Engineering a nanobody against SecB

The starting design is a 119-residue nanobody modelled against the protein-export protein SecB from Rhodospirillaceae. All structures here are computer-generated, and the effects on binding are predicted from those interfaces rather than measured.

Target sequence: MSQDTPAAGADRARPQAPLMISHQYTKDLSFEAPNTPQIFTQFTKQPEISINVDVKVEPVQENVFEVILHFEVDSRIGDTVAFLVELKYAAVVSVHVPEEHVRPMLLIEVPHLLFPYARNILSDTTRDAGFPPLMLQPLDFAAMYRNRFQAAQAQGPEDAPPVGHA

Starting nanobody: QVQLVESGGGLVQAGGSLRLSCAASGSISSFGVMGWYRQAPGKQRELVATIIGSGRTKYADSVKGRFTISRDNAKNTVYLQMNSLKPEDTAVYYCRHESLRLNSYEEYWGQGTQVTVSS

Backbone model:
């Protein structure tokens, strides 16, 4: 069934889906290759790839969020930059689950759903730019979540990270 | 993107009450953390109270039973009701918001409002 909401709003008896994606989009994409064309003579060495990933959640309205999957990629041969890529790939989602499950939905499940699309964009962008395509391995968003929220915080519902800075 | 503005500070006699307000401009996540911190002269900034979107609160031991944090989502405002004030509550009070992120911390602070409790 493809309808998200009746146009007239007359039928509210249907169960709300626990997760719905209403929009999915590239929020930001940038690419730099500052050492072309000389960098191409250096491909006898294997490039080193550094990847930083984050997920940010922004409220849109009650039970509706923008989830942003953010990649920063730095490719180098020795000390020389081959390319730099930044990608912010996002979705607007509505969430109808018990409160204790909202964070895992937004920070694990939604990024997991977005990841294949982001991986393809990064692959296409690097290939179209004249470099071997970047092929990301799968990411374990659940492990990242546990490291942030569960392994160090066996306290239950307190969500504030430590802030001891002056 | 997010600006926090505190108000409601001032001079009050011991045993009195004050209500601090922190108005946020921009979007605040219902699952982010809002809180009040304070810094007395010569001391480090310390947590006073926090509140999350569900309404769950946490208080420093020194203020439990005297201070109450609350939130008005329609006004994008967080309040700190301070009762039975003591001279040791004298400090600059700061509002803080933390955005929801998986692999980093993003926080915003207000500029602070002075609370002075005279004996």
């Amino acid at each position: 069934m493809s309808q998200d909401t009746p146009a007239a709003g007359a039928d509210r008896a249907r169960p709300q889906a626990p997760l719905m994606i209403s929009h999915q989009y590239t929020k930001d994409l940038s690419f730099e290759a500052p050492n072309t064309p000389q960098i191409f003579t250096q491909f006898t060495k294997q490039p080193e790839i550094s990847i930083n990933v984050d997920v940010k959640v922004e409220p849109v309205q009650e039970n509706v969020f923008e989830v942003i999957l953010h990649f920063e990629v730095d490719s180098r041969i020795g000390d020389t930059v081959a390319f730099l890529v930044e990608l912010k790939y996002a979705a607007v989602v509505s969430v109808h689950v018990p409160e204790e499950h909202v964070r895992p939905m937004l920070l694990i499940e939604v990024p997991h759903l977005l990841f294949p699309y982001a991986r393809n964009i990064l692959s296409d962008t690097t290939r179209d730019a004249g470099f071997p395509p970047l092929m990301l391995q799968p990411l374990d968003f659940a492990a990242m979540y546990r490291n942030r929220f569960q392994a160090a915080q066996a306290q239950g519902p307190e969500d504030a990270p430590p802030v001891g800075h002056a | 993107q997010v600006q926090l503005v505190e108000s409601g500070g001032g001079l009050v006699q011991a045993g009195g009450s004050l209500r601090l307000s922190c108005a946020a401009s921009g979007s605040i996540s219902s699952f982010g953390v809002m809180g009040w911190y304070r810094q007395a002269p010569g001391k480090q900034r310390e947590l006073v109270a926090t509140i999350i979107g569900s309404g769950r609160t946490k208080y420093a031991d020194s203020v439990k039973g005297r201070f109450t944090i609350s939130r008005d989502n329609a006004k994008n405002t967080v309040y700190l009701q301070m009762n039975s004030l003591k001279p040791e509550d004298t400090a600059v009070y700061y509002c803080r918001h933390e955005s929801l992120r998986l692999n980093s911390y993003e926080e915003y602070w207000g500029q602070g409002t002075q609370v002075t409790v005279s004996s």

Numbering runs sequentially along each chain, not by an antibody scheme. Target residues are marked as SecB or target; all others belong to the nanobody.

The nanobody lays its CDR3 loop alongside a target strand, with L100 and L102 forming backbone hydrogen bonds to SecB V57 and V55, respectively. L100 also rests against SecB V57, R103 and L107, while L102 sits among SecB V55, L107, M144 and Y145. Salt bridges join E98 to SecB R148, R101 to SecB D54, and E106 to SecB K56. In CDR1, F31 lies against SecB F65 and V102, and in CDR2, S54 hydrogen-bonds to SecB E99.

Each variant is built on and compared with the template, the best design so far.

1. With I28L/E98D/N103Q, predicted binding comes out weaker than for the template, which is retained. In the template, I28 only grazes SecB P59, but E98 pairs with SecB R148, and N103 hydrogen-bonds to the backbone of SecB V53 while touching SecB D54 and M144. Aspartate shortens one polar side chain and glutamine lengthens the other, which could misalign these contacts. The variant has no reliable pose, however, and the three effects cannot be separated.

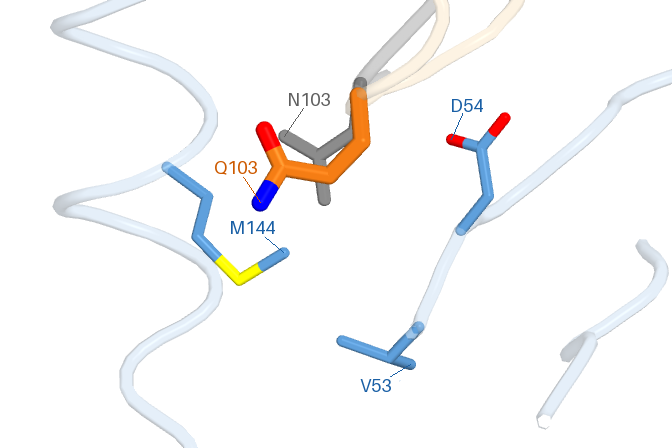
N103Q beside SecB V53, D54 and M144, with the old side chain in gray, the new one in orange and target residues in blue. These views use one predicted model apiece and draw its polar contacts as dashes; the text counts only contacts that most of the models share.

2. T50I/L102I/N103R is flagged for a predicted loss of affinity, and the template stays. T50 has no consistent target contact here, whereas L102 and N103 both lie along the target strand. Isoleucine branches closer to the backbone than leucine, and arginine is much longer than asparagine, so either might disturb the pairing. No dependable pose is available to test this.

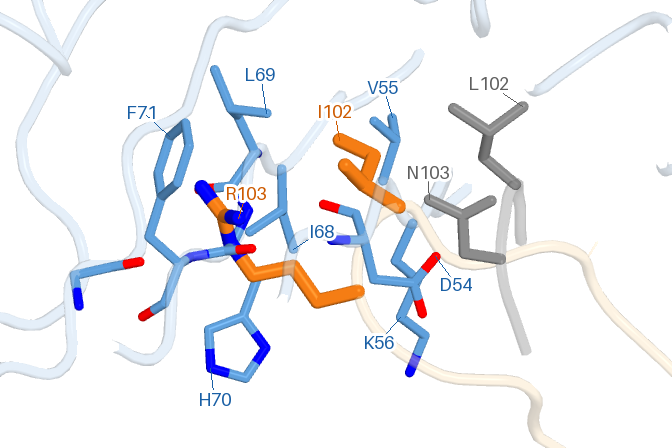
L102I and N103R laid onto the template's pose, with SecB residues including D54, V55, K56 and H70.

3. The S54K/N103Q variant is expected to bind more tightly than the template, and it replaces it. The nanobody shifts, and K54 lies against SecB P59, giving up the serine's hydrogen bond to SecB E99. Q103 keeps the contacts with SecB D54 but loses those with SecB V53 and M144. Elsewhere, V33 gains SecB R103 and I52 gains SecB F65 and E99, while F31 leaves SecB F65 and L100 leaves SecB R103 and L107. The benefit may come from this reseating, though neither mutation can be credited alone.

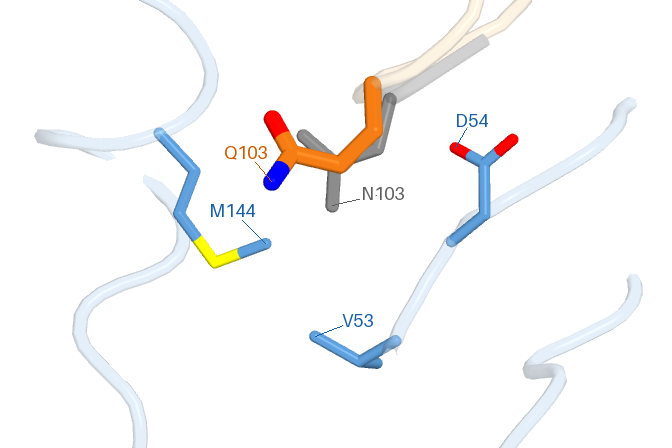
N103Q with SecB V53, D54 and M144.

4. F31V/L102N pushes predicted binding downward and is dropped. In the template, F31 rests on SecB P59, and L102 fits among SecB V55, F141, M144 and Y145. Valine offers less surface than phenylalanine, and asparagine would bring an amide into largely nonpolar surroundings, where shedding water is costly. Both explanations are inferences, since the variant cannot be placed with confidence.

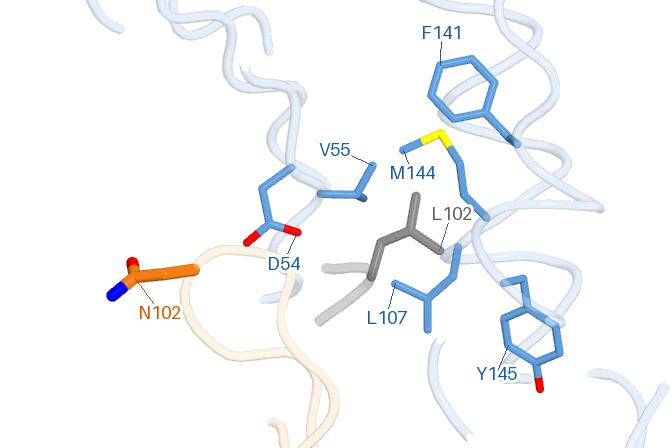
L102N laid onto the template's pose among SecB D54, V55, L107, F141, M144 and Y145.

5. The computed affinity of G53L/L100F appears far lower than that of the template, which stands. Before mutation, G53 just brushes SecB P59, and L100 meets SecB V57 through both packing and backbone pairing. The variant finds no convincing pose. Both mutations add bulk, so crowding is plausible at either site.

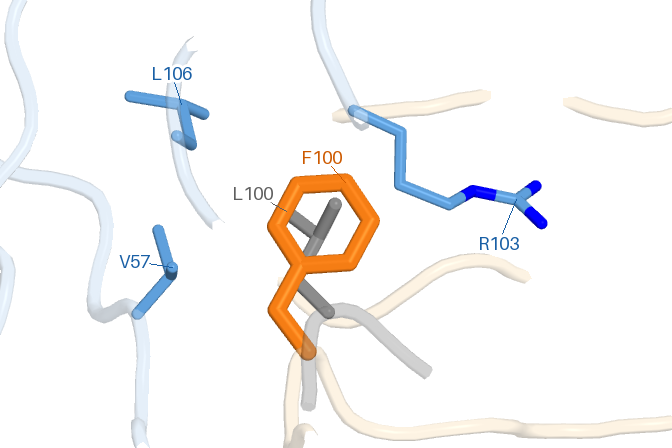
L100F with SecB V57, R103 and L106.

6. With L100Y/L102P, modelled binding comes out far weaker, and the template is unchanged. Both leucines pair with the target backbone, at SecB V57 and V55. Proline has no amide hydrogen to donate and restricts the chain's shape, making it a poor partner for a strand, while tyrosine adds a large ring. Disrupted pairing could explain why no reliable pose emerges.

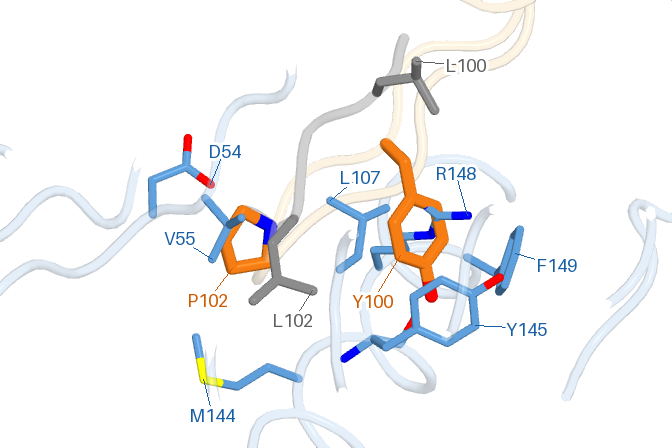
L102P and L100Y laid onto the template's pose, with SecB residues including D54, V55, L107, M144 and Y145.

7. G53M/R56Y/R101P signals a large predicted loss of affinity and is set aside. The template's R56 lies against SecB E62 and V102 and hydrogen-bonds to SecB N63 and the backbone of SecB V95 and V97. Tyrosine is unlikely to reproduce that network. Proline removes the charge that pairs R101 with SecB D54 and may distort CDR3, while methionine adds bulk near SecB P59. With the variant's pose uncertain, any of these could contribute.

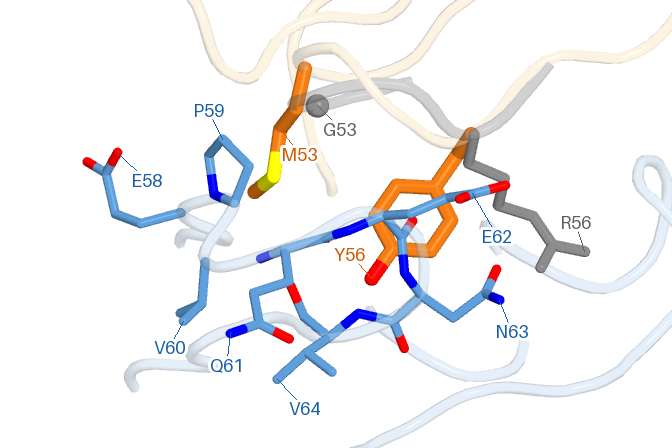
R56Y and G53M laid onto the template's pose beside the SecB segment from E58 to V64.

8. The I52H/R96M/L102N variant is expected to bind far less tightly, so the template is kept. I52 had rested against SecB F65, E99 and V102, and L102 against SecB V55 and the neighboring helix. Making both residues polar probably outweighs any relief from removing the positive charge of R96 near SecB R103. The new contacts cannot be assigned, but L102N has now appeared in two unfavorable combinations.

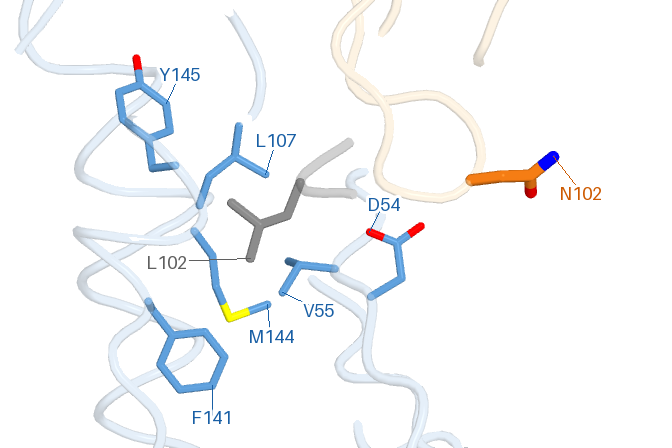
L102N overlaid on the template's pose with SecB D54, V55, L107, F141, M144 and Y145.

9. K58N pushes predicted binding sharply upward and joins the template. As a lone mutation it earns the credit, yet the contacts do not explain the gain. Asparagine lies against SecB E99, as lysine did, while I52 loses contact with SecB E99 and V102 and E98 loses its salt bridge to SecB R148. Simple charge matching would favor lysine beside a glutamate, but this lysine formed no salt bridge in the model.

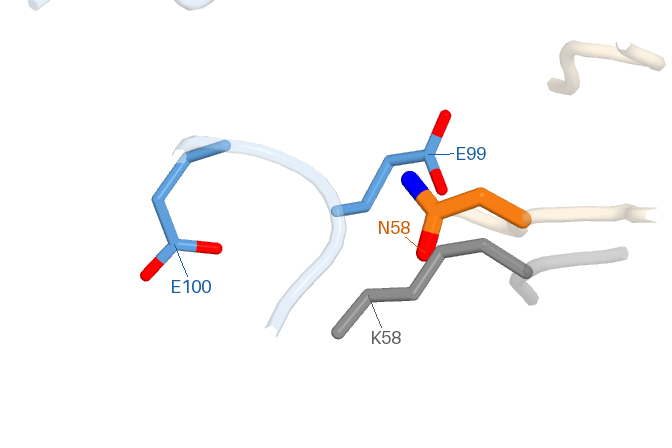
K58N beside SecB E99 and E100.

10. The predicted affinity of F31L/E98D/L102G seems much lower, and none of the mutations is kept. In the template, F31 covers SecB V57, E58 and P59, E98 now pairs with SecB R103, and L102 contacts SecB V55, M144 and Y145. Every replacement is smaller, and glycine both removes a side chain and loosens the backbone. Lost packing and reach are likely causes, although the variant's placement is unresolved.

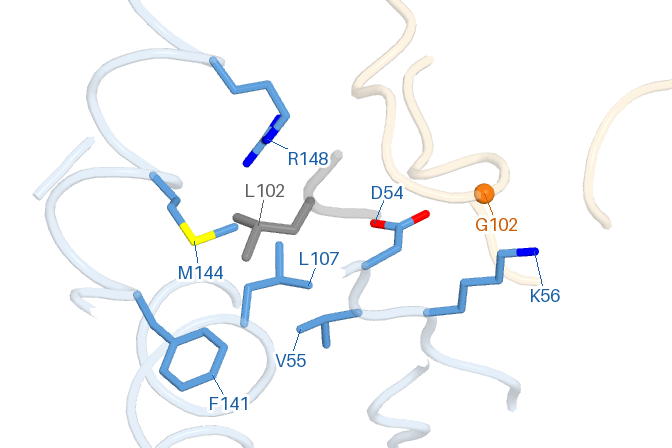
L102G laid onto the template's pose, with SecB residues including V55, L107, F141 and M144.

11. With L100F alone, computed binding comes out far weaker, and the template keeps its leucine. That residue sits against SecB V57 and pairs with its backbone, whereas the phenylalanine variant has no trustworthy pose. Hydrophobicity is evidently insufficient: a rigid ring probably fits this space poorly. The result also suggests that L100F could account for the loss in variant 5 without help from G53L.

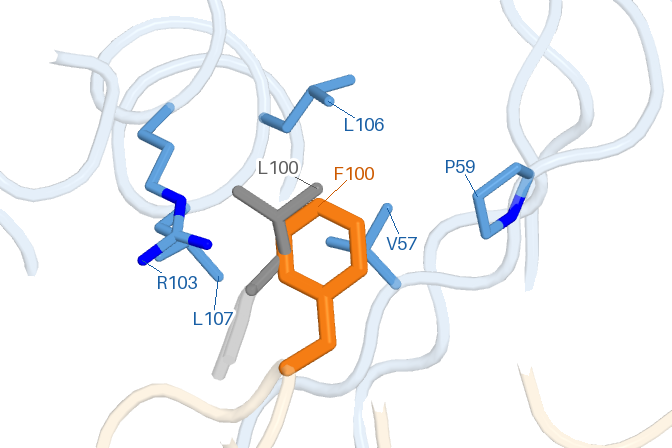
L100F among SecB V57, P59, R103, L106 and L107.

12. R56L/L100M is flagged for a predicted drop in affinity and is not adopted. L56 gains packing against SecB F65 and V102 but gives up the arginine's salt bridge to SecB E99 and its hydrogen bonds to SecB N63 and V97. M100 preserves the contacts with SecB V57 and reaches SecB R103 and L107, and I52 regains SecB E99. The added packing may not repay the lost polar bonds, or the flexibility of methionine may carry its own cost.

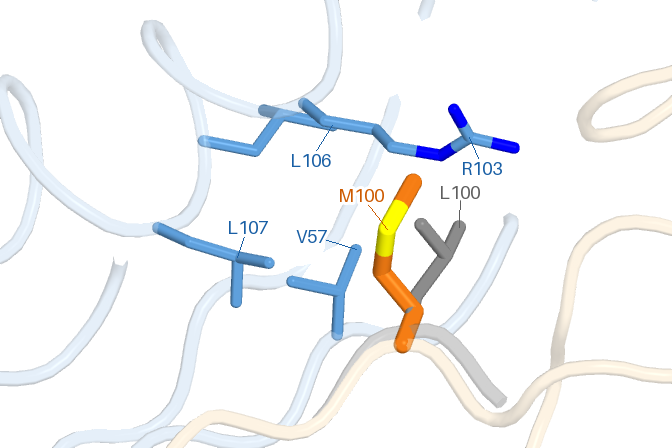
L100M with SecB V57, R103, L106 and L107.

13. The G53T/G55S/R56L variant is expected to bind far more tightly and becomes the template. Two glycines that scarcely reached the target give way to small hydroxyl-bearing residues. T53 hydrogen-bonds to SecB E62 and rests on SecB F65, while S55 bonds to SecB E62 and N63. L56 again trades the arginine's polar bonds for SecB F65 and V102. The pose shifts, so that T50 hydrogen-bonds to SecB E99, I52 recovers SecB E99 and V102, and K54 leaves SecB P59. Since R56L also occurs in variant 12, its value may depend on neighbors that take over the hydrogen bonding, or on keeping L100.

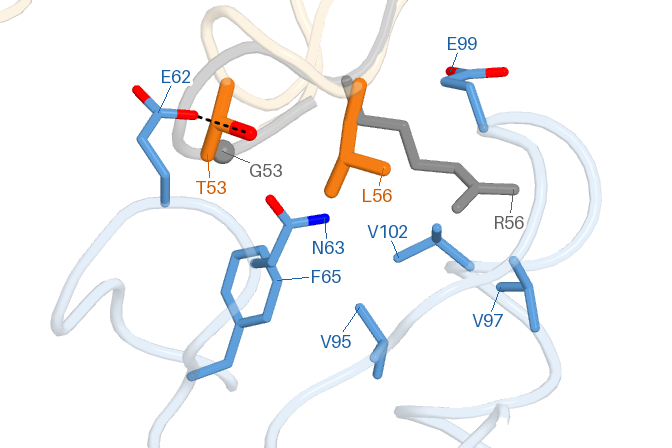
R56L and G53T, with the earlier nanobody laid onto the new pose, near SecB residues including E62, N63, F65 and V102.

14. T53G/Q103A moves predicted binding downward, leaving the template in place. A103 retains the glutamine's contacts with SecB D54. G53, however, loses the hydrogen bond to SecB E62 and only skims SecB P59 and F65. In addition, S55 loses its backbone bond to SecB E62 and its bond to SecB N63, and F31 parts from SecB F65. This points to threonine as a support for the CDR2 network, although a cost from Q103A is not excluded.

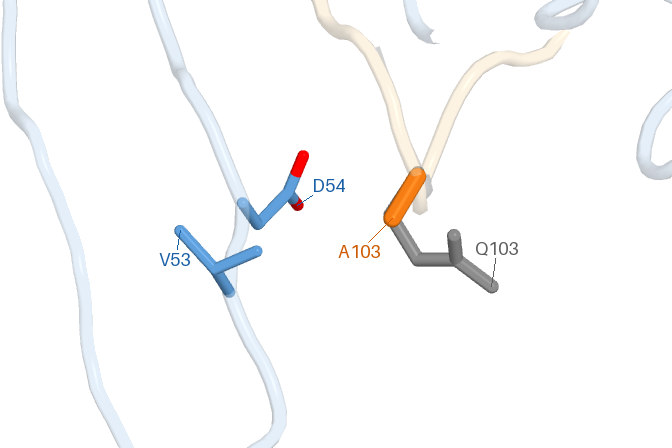
Q103A beside SecB V53 and D54.

15. The modelled affinity of I52H/N58R appears far lower than that of the template, which is retained. I52 had nestled among SecB F65, E99 and V102, with N58 against SecB E99; the variant has no reliable pose. Histidine may suit that partly nonpolar site poorly, as suspected in variant 8. Arginine restores a long, positive side chain where lysine was less favorable than asparagine. Either or both could be responsible.

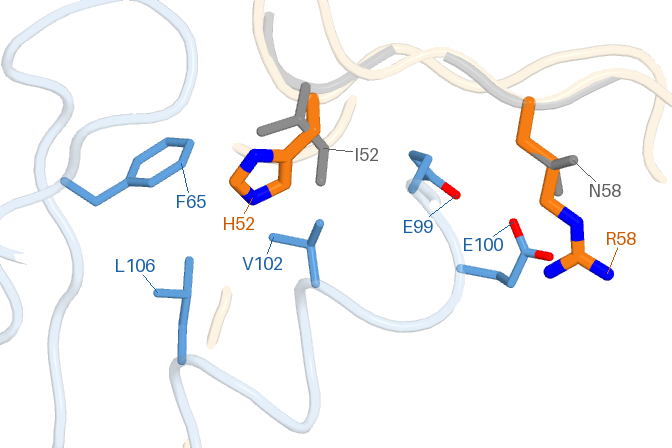
I52H and N58R laid onto the template's pose with SecB F65, E99, E100, V102 and L106.

The best design overall is variant 13, which carries G53T/S54K/G55S/R56L/K58N/N103Q relative to the start. Its interface is modelled with confidence, and its predicted binding is far stronger than that of the starting design.

Final nanobody: QVQLVESGGGLVQAGGSLRLSCAASGSISSFGVMGWYRQAPGKQRELVATIITKSLTNYADSVKGRFTISRDNAKNTVYLQMNSLKPEDTAVYYCRHESLRLQSYEEYWGQGTQVTVSS

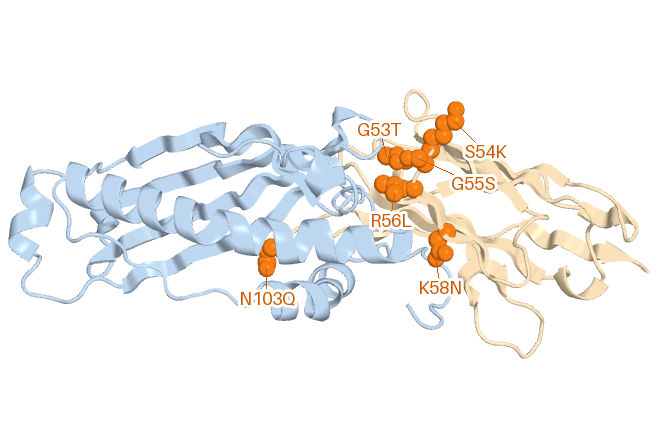
The final complex, with SecB in pale blue, the nanobody in pale orange and side chains that differ from the start as orange spheres.

The predictions favor a binder that holds SecB in two places. The first is the target strand from D54 to V57, where CDR3 pairs backbone to backbone. Leucine is the best-supported residue at both 100 and 102, the former resting on SecB V57 and the latter among SecB V55, L107, M144 and Y145. Around them, Q103 and S104 bond to SecB D54, E98 pairs with SecB R103 and R148, and Y105 lies against SecB R148, F149 and A152.

The second is the patch formed by SecB F65 and V102, with its polar rim of SecB E62, N63 and E99. Here the favored CDR2 combines aliphatic side chains at 52 and 56, small hydroxyl-bearing ones at 53 and 55, and neutral asparagine at 58, with F31 of CDR1 packing alongside.

The clearest things to avoid are phenylalanine at 100 and lysine at 58, each isolated by a single mutation. Evidence from combined mutations also argues against proline at 101 or 102, a polar or missing side chain at 102, histidine at 52 and arginine at 58.